Recognition of a Flavobacteriaceae HMA domain by an antibody Fv

The surface covered by this binder consists of one face of a helix, the cysteine-bearing loop that precedes it, and neighbouring loops and strand edges. It belongs to an HMA domain-containing protein from Flavobacteriaceae. All structures and binding effects described here are predictions drawn from modelled interfaces, not measurements.

Target sequence: MTHKYKISGMTCNGCRSTVEKALQGVEGVSNVEVNLQNEQAVIEMKQHVPVAKLQQALEETKGSYSIALPLEDEGSSQTI

Starting Fv: VH: EVQLVESGGGLVKPGGSLKLSCAASGFTFEPIMLSWVRQTPEKRLEWVAMIIVYKGDTYYPDSVKGRFTISRDNAKNTLYLQMSSLRSEDTAMYYCARDDDEIPFAYWGQGTLVTVSA VL: DIQMTQSPASQSASLGESVTITCLASQTIRKGLAWYQQKPGKSPQLLIYAADKLADGVPSRFSGSGSGTKFSFKISSLQAEDFVSYYCQQAFSDTETFGGGTKLEIK

Computed backbone of the complex, before any changes:
């Protein structure tokens, strides 16, 4: 299953790489693509991963990154 | 004390090859992004290669794509630039640069001079 | 590629004055811009990152501003050591590009 998220706090490709690596390390995540310009991550999951766990992974970096569902709900947060 | 030291520059004829090295020491964190930047005799700064350490993705401007290859020996903390098919416009001072945590291009070496002349 | 147009190419000023240098990006880079100082015979040194954040150890007379495509770099109360060259750079895309530079000269 694939979900799209908003990522805030990225200003360069190094930042994008840090976010991508952190999210890729979360249990249940199979693939992550982070887009710097669109401020988005597309995350493929083997099983549903709560956004709170994704945020926790970003907080373990030294950066000030945040992850949230997009304003246009694309169904990823609606599937309990 | 953190340090970046470039080496391998010199005089080479057009069409020749050189391999530049950048030795890193004193850093307490792994780099996120490593780059080669050159400064021409006209003092223009031109980026020529980047490697993103995570997954090893590499990027080049069109002016050097296919001729230059960036690589890194993680065990030695050494960045390389393999240059081939050198042209007179490749004459420049070559710097390596790296991040400090998530602050990009915070550290630069002293440079190594490459002169391409017939 | 994102092109960076830096102006002016050279600027004269007196000690204690303020100067502003501008960089224009050919497309939005949000706040993905850095400013560097280069003294003669030395490598570039980072002054400002993320458009407006001061690097460690950089005097507060240096500042940056802007977002999107237009960025400014200001030196207040110019000191003798400030009459050197300055460059902007974007690291926002896969291609990292520099402005053409500004040489600051004492009147």

Numbering runs sequentially along each chain. Binder residues are labelled VH or VL, and unlabelled residues belong to the target. Each design is compared with its parent, the best design so far.

At the outset, VH Ile32 and Tyr54 lie against the helix, VH Pro104 rests on Cys12, and VH Glu102 hydrogen-bonds to Tyr65 and the Gly63 backbone. VL Arg30 bonds to the backbones of Met10 and Leu36 and pairs with Glu39. VL Phe92 covers Leu36 and Gln37, while VL Ala91 and Asp94 hydrogen-bond to Asn13.

(1) VH Ile32Leu + VH Tyr54Phe + VL Asp52Ser seems to diminish predicted affinity. VH Phe54 packs against Glu20 and Lys21 as tyrosine does, but VH Leu32 only grazes the helix where isoleucine sits on Gly14. VL position 52 stays clear of the target, and VL Asp94 loses its bond to Asn13.

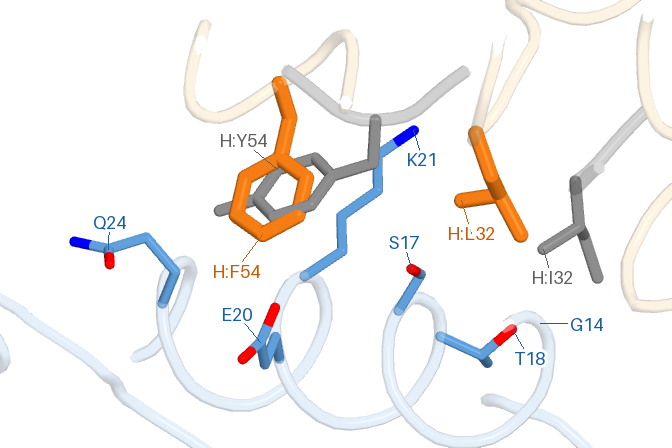
VH Tyr54Phe and Ile32Leu beside Gly14, Glu20 and Lys21, with old side chains gray, new ones orange and target residues blue. Only one of the repeated predictions is pictured each time, with dashes for its possible hydrogen bonds; the description keeps to bonds found in a majority of the models.

(2) It would seem that VL Gln27His + VL Ala91Tyr leaves computed affinity lower. VL Tyr91 keeps the main-chain bond to Asn13 and packs on Cys12, which VH Pro104 relinquishes, so the ring may merely replace an existing contact. VL His27 loses a marginal touch on Gln37.

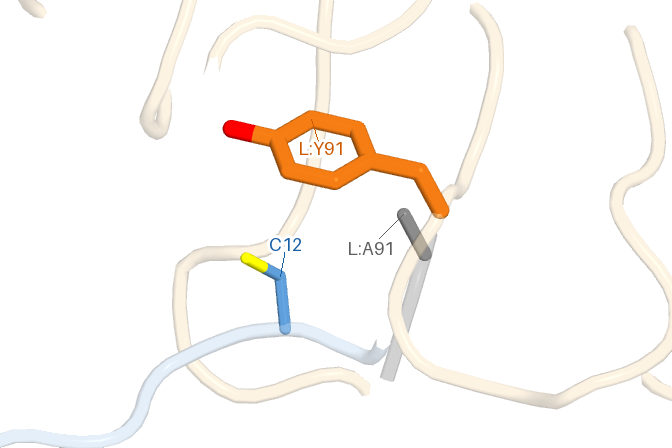
VL Ala91Tyr beside Cys12.

(3) The VH Lys55Trp + VL Phe92Met + VL Asp94Tyr variant is predicted to be a far weaker binder than the parent. No reliable pose emerges. The mutations remove both the ring covering Leu36 and Gln37 and the carboxylate bonded to Asn13, and either loss could matter.

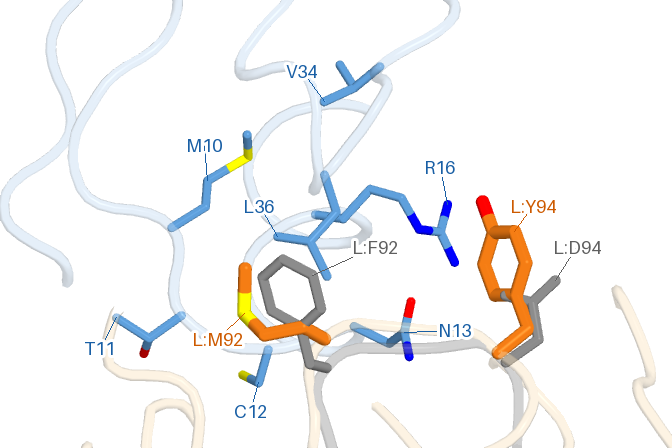
VL Phe92Met and Asp94Tyr near Asn13 and Leu36.

(4) When VL Gln27Tyr + VL Ala50Phe is introduced, modelled binding declines. VL Phe50 covers Thr11 and Cys12, where alanine only brushes Thr11, and VL Tyr27 makes no lasting contact. Again a new ring on Cys12 coincides with the loss of VH Pro104 packing. VL Arg30 also trades the Met10 backbone for that of Gln37.

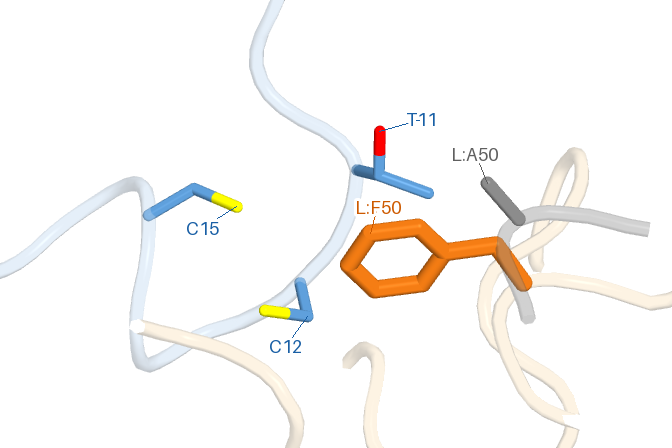
VL Ala50Phe beside Thr11, Cys12 and Cys15.

(5) VH Tyr54Val + VL Asp94His seems to diminish predicted affinity sharply. The complex cannot be placed with confidence. Valine is probably too short to replace a ring lying across Glu20 and Lys21, and histidine may not reproduce the aspartate's bond to Asn13.

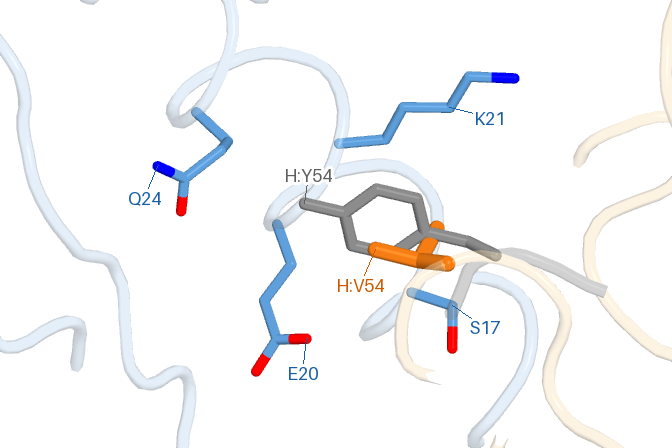
VH Tyr54Val near Glu20 and Lys21.

(6) It would seem that VH Lys55Ser + VL Phe92Trp leaves computed affinity much lower. The binding geometry becomes uncertain. The parent's VH Lys55 only skims Glu20 and Val32, whereas VL Phe92 packs firmly. An indole may be too large against Leu36 and Gln37, although the lysine's loss could also contribute.

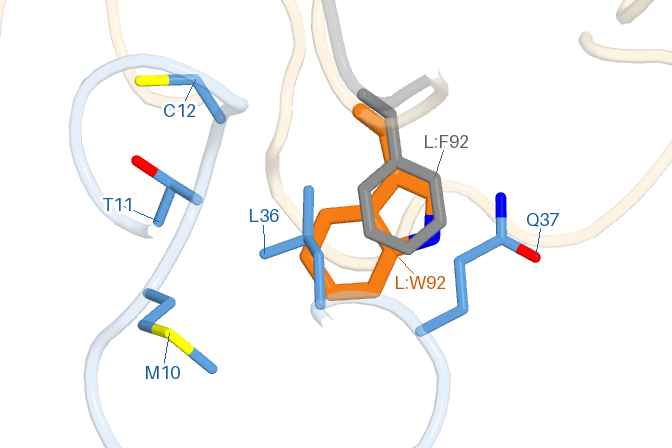
VL Phe92Trp near Leu36 and Gln37.

(7) The VH Tyr54Asn + VL Ser93Lys variant is expected to bind more weakly than the parent. It has no dependable pose. Asparagine offers little surface to the aliphatic stems of Glu20 and Lys21, while lysine adds length and charge where serine just reaches Asn13.

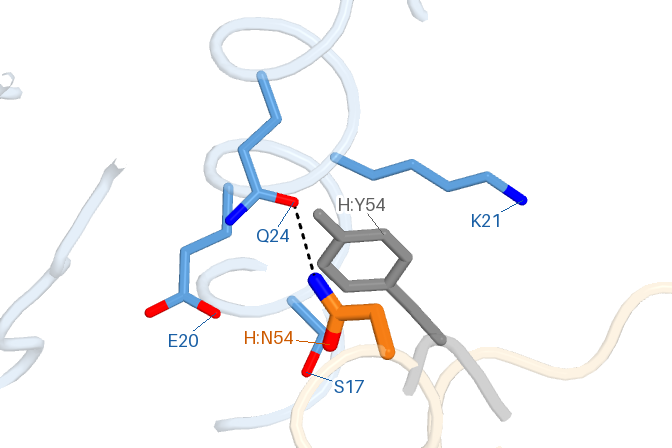
VH Tyr54Asn near Ser17, Glu20 and Lys21.

(8) With VH Ile32His + VL Arg30Lys + VL Phe92Asp, modelled binding declines steeply. No convincing complex forms. Contacts on Gly14, the loop backbones and Leu36 are all put at risk together, and a carboxylate is an unlikely substitute for a ring packed against leucine.

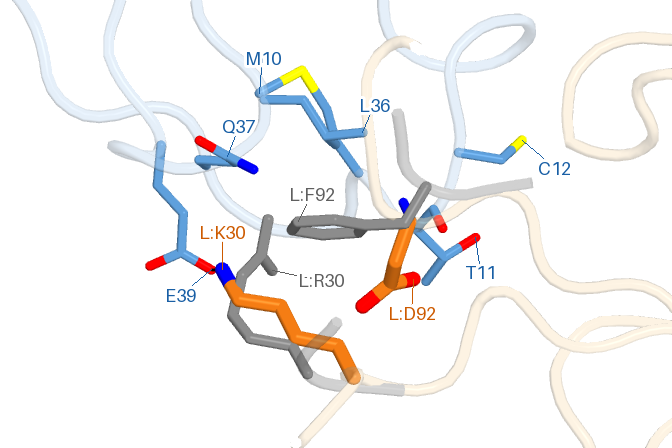
VL Arg30Lys and Phe92Asp near Met10, Leu36, Gln37 and Glu39.

(9) VH Tyr59Gln + VL Phe92Gln + VL Ser93His seems to diminish predicted affinity. VL Gln92 retains Leu36, while VL His93 takes over Gln37 and bonds to Asn13 through its backbone. These gains apparently fail to offset the lost phenyl ring and the lost bonds from VL Arg30 to Met10 and VL Asp94 to Asn13. VH Gln59 gives up a faint contact with Arg16.

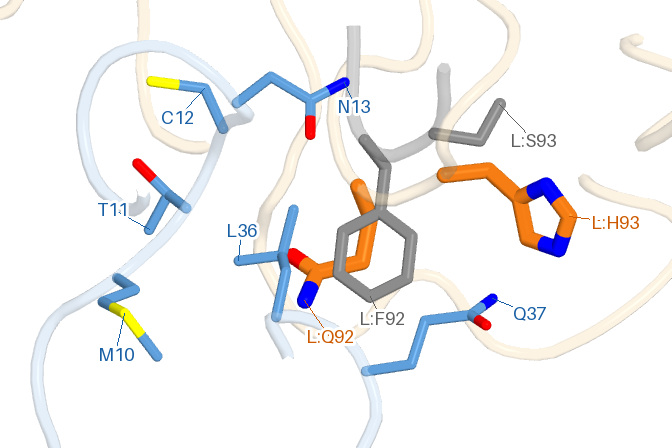
VL Phe92Gln and Ser93His beside Asn13, Leu36 and Gln37.

(10) It would seem that VH Met33Phe + VH Glu102Pro leaves computed affinity lower. VH Phe33 packs on Gly14, which methionine only grazes. VH Pro102 cannot make the glutamate's bonds to Gly63 and Tyr65, and here it sits loosely, with no firm packing in exchange. VH Asp100 gains a salt bridge to Lys62, but VH Pro104 leaves Cys12.

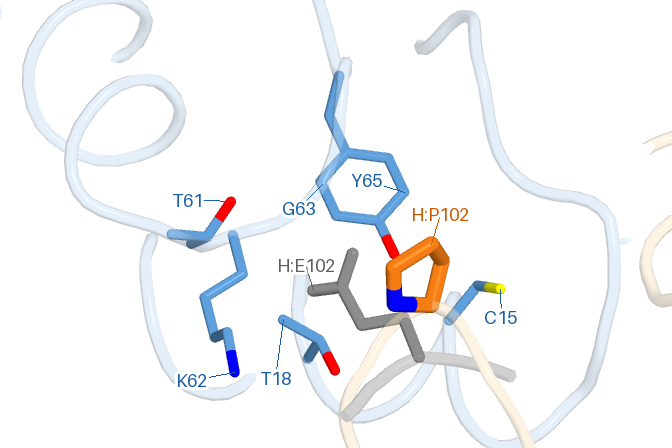
VH Glu102Pro near Lys62, Gly63 and Tyr65.

(11) The VH Tyr54Met + VL Arg30Lys variant is predicted to be a weaker binder than the parent. VH Met54 keeps Lys21 but loses Glu20. VL Lys30 preserves the Glu39 salt bridge without the backbone bonds to Met10 and Leu36, suggesting that the branched guanidinium supplies more than charge. VL Ala91 and Asp94 also lose their bonds to Asn13.

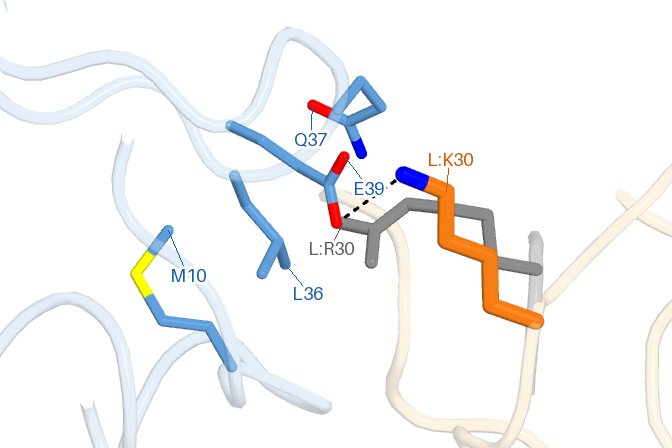
VL Arg30Lys beside Met10, Leu36 and Glu39.

(12) When VH Ile52Tyr + VH Tyr54Leu + VL Gly32Tyr is introduced, modelled binding declines greatly. The pose is unresolved. Large rings replace residues already skirting the target, VH Ile52 at Asn13, Arg16 and Ser17 and VL Gly32 at Thr11, so crowding is plausible. The ring over Glu20 and Lys21 is lost as well.

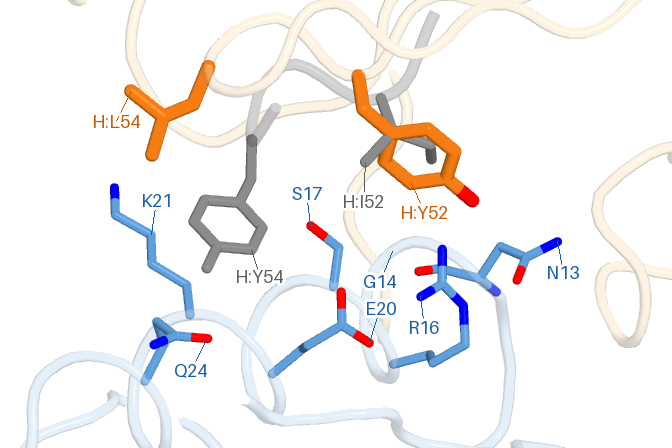
VH Ile52Tyr and Tyr54Leu, laid onto the parent's pose, near Arg16, Ser17, Glu20 and Lys21.

(13) VH Tyr54Phe + VH Glu102Pro seems to enhance predicted affinity. VH Phe54 extends the ring's coverage from Glu20 and Lys21 to Gln24. VH Pro102 forfeits the glutamate's bonds but now packs on Gly63, while VH Asp100 pairs with Lys62 and VH Asp101 bonds to Thr18. VL Asp94 lets go of Asn13. Both mutations appear in weaker designs (1 and 10), so their value evidently depends on the accompanying changes. This design becomes the parent.

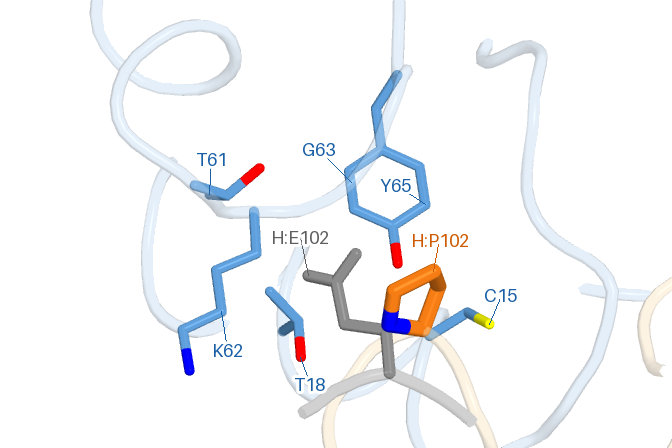
VH Glu102Pro beside Thr18, Lys62, Gly63 and Tyr65.

(14) It would seem that VH Ile52Asp + VL Asp94Glu leaves computed affinity higher. Where isoleucine packs on Asn13, VH Asp52 forms a salt bridge with Arg16 and a hydrogen bond with Ser17, which probably outweigh its proximity to the like-charged Glu20. VH Met33 and VL Ala91 gain contacts with Asn13, which VL position 94 only brushes before and after. Both mutations are carried forward.

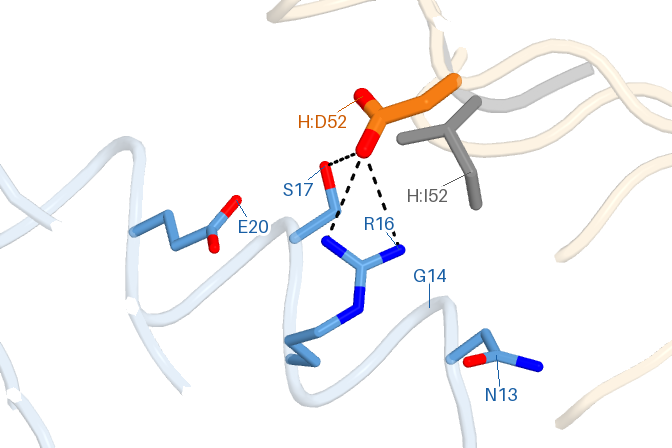
VH Ile52Asp beside Arg16, Ser17 and Glu20.

(15) The VH Ile32Leu + VH Met33Leu variant is expected to bind more weakly than the parent. VH Leu33 reproduces methionine's packing on Asn13 and Gly14. VH Leu32 keeps Ser17 but shifts from Gly14 to Thr18, and VH Pro104 loses Cys12. Isoleucine's branching may fit this helix face better.

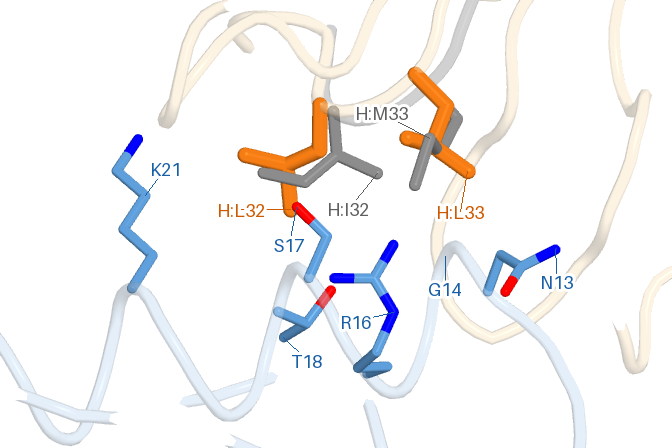
VH Ile32Leu and Met33Leu beside Asn13, Gly14, Ser17 and Thr18.

(16) With VH Lys55Arg + VH Asp101Gly + VH Ile103Arg, modelled binding improves. In this parent VH Lys55 pairs with Glu20 and bonds to the Val32 backbone. Arginine keeps the salt bridge, bonds to the Val34 backbone instead and packs against Arg16 despite their like charges, as flat guanidinium groups can. VH Gly101 surrenders bonds to Cys15, Thr18 and Tyr65, VH Arg103 merely grazes Lys62, and packing by VH Ile32 on Gly14 and VH Pro104 on Cys12 lapses, although VL Ala50 gains Thr11. The contacts explain the improvement only in part. All three mutations are retained.

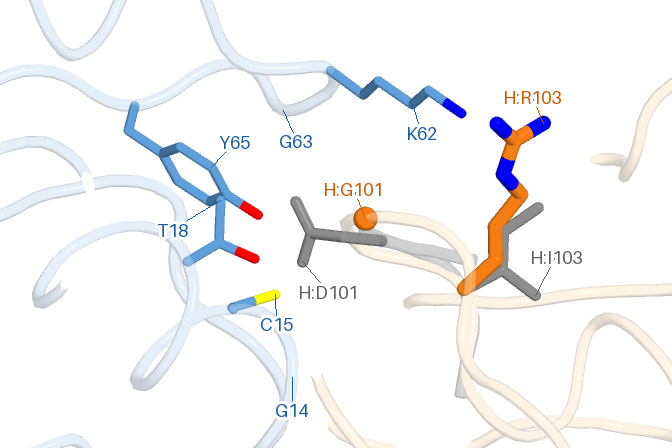
VH Asp101Gly and Ile103Arg near Cys15, Thr18, Lys62 and Tyr65.

(17) VH Phe54Tyr + VH Arg55Tyr seems to diminish predicted affinity. VH Tyr54 holds Lys21 but loses Glu20 and Gln24. VH Tyr55 packs on Glu20 without the salt bridge or the Val34 backbone bond, suggesting that bulk cannot replace positive charge here.

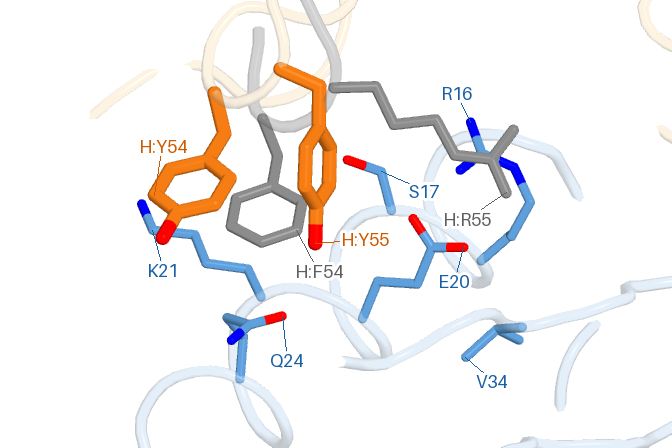
VH Phe54Tyr and Arg55Tyr beside Arg16, Glu20, Lys21 and Val34.

(18) It would seem that VH Ile32Leu + VH Arg103Tyr + VL Arg30Lys leaves computed affinity lower. VH Leu32 spreads from Ser17 onto Thr18 and Lys21, and VH Tyr103 packs on Lys62, but VH Asp52 loses its bond to Ser17. VL Lys30 pairs with Glu39 and keeps the Gln37 backbone, yet again misses Met10 and Leu36. The added packing apparently does not repay the lost hydrogen bonds.

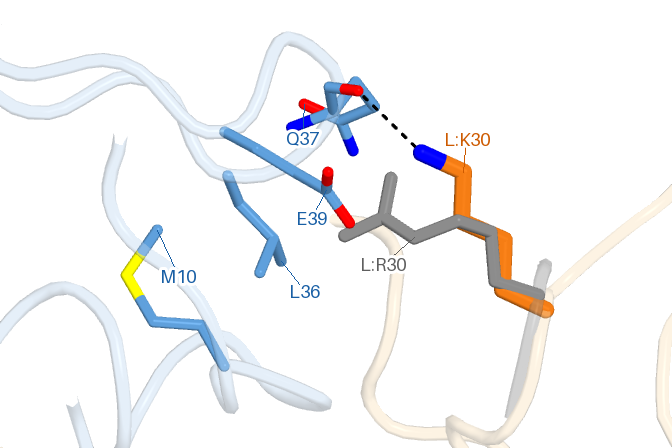
VL Arg30Lys beside Met10, Leu36, Gln37 and Glu39.

Design 16 is the best overall, with a confidently modelled interface and predicted binding far stronger than at the start. It carries VH Ile52Asp + Tyr54Phe + Lys55Arg + Asp101Gly + Glu102Pro + Ile103Arg, together with VL Asp94Glu.

Final Fv: VH: EVQLVESGGGLVKPGGSLKLSCAASGFTFEPIMLSWVRQTPEKRLEWVAMIDVFRGDTYYPDSVKGRFTISRDNAKNTLYLQMSSLRSEDTAMYYCARDDGPRPFAYWGQGTLVTVSA VL: DIQMTQSPASQSASLGESVTITCLASQTIRKGLAWYQQKPGKSPQLLIYAADKLADGVPSRFSGSGSGTKFSFKISSLQAEDFVSYYCQQAFSETETFGGGTKLEIK

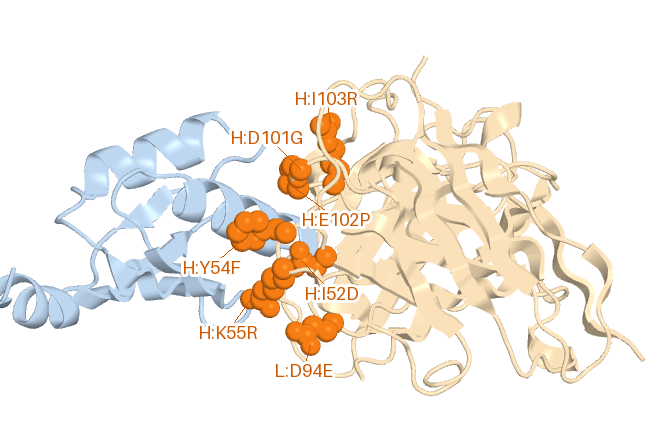
The final complex, with the target pale blue, the binder pale orange and side chains differing from the start as orange spheres.

No mutation is tested alone, so preferences at single positions remain inferences. Along the helix, the predictions favor a small carboxylate at VH 52 for Arg16 and Ser17, a phenyl ring at VH 54 across Glu20, Lys21 and Gln24, and arginine at VH 55 for Glu20 and the Val34 backbone. VH Ile32 and Met33 supply packing on Ser17 and Asn13. At Lys62 and Gly63, the favored arrangement combines an acid at VH 100 with proline at VH 102.

On the remaining loops, the predictions favor arginine at VL 30 for the backbones of Met10, Leu36 and Gln37, and phenylalanine at VL 92 over Leu36 and Gln37. Alanines at VL 50 and 91 suit Thr11 and Cys12, while the backbone at VL 91 and 93 and the side chain of VL Glu96 hydrogen-bond to Asn13. They disfavor extra rings around Thr11 and Cys12, non-aromatic residues at VH 54, leucine at VH 32, lysine at VL 30, aromatic residues at VL 94, and every tested replacement of VL Phe92.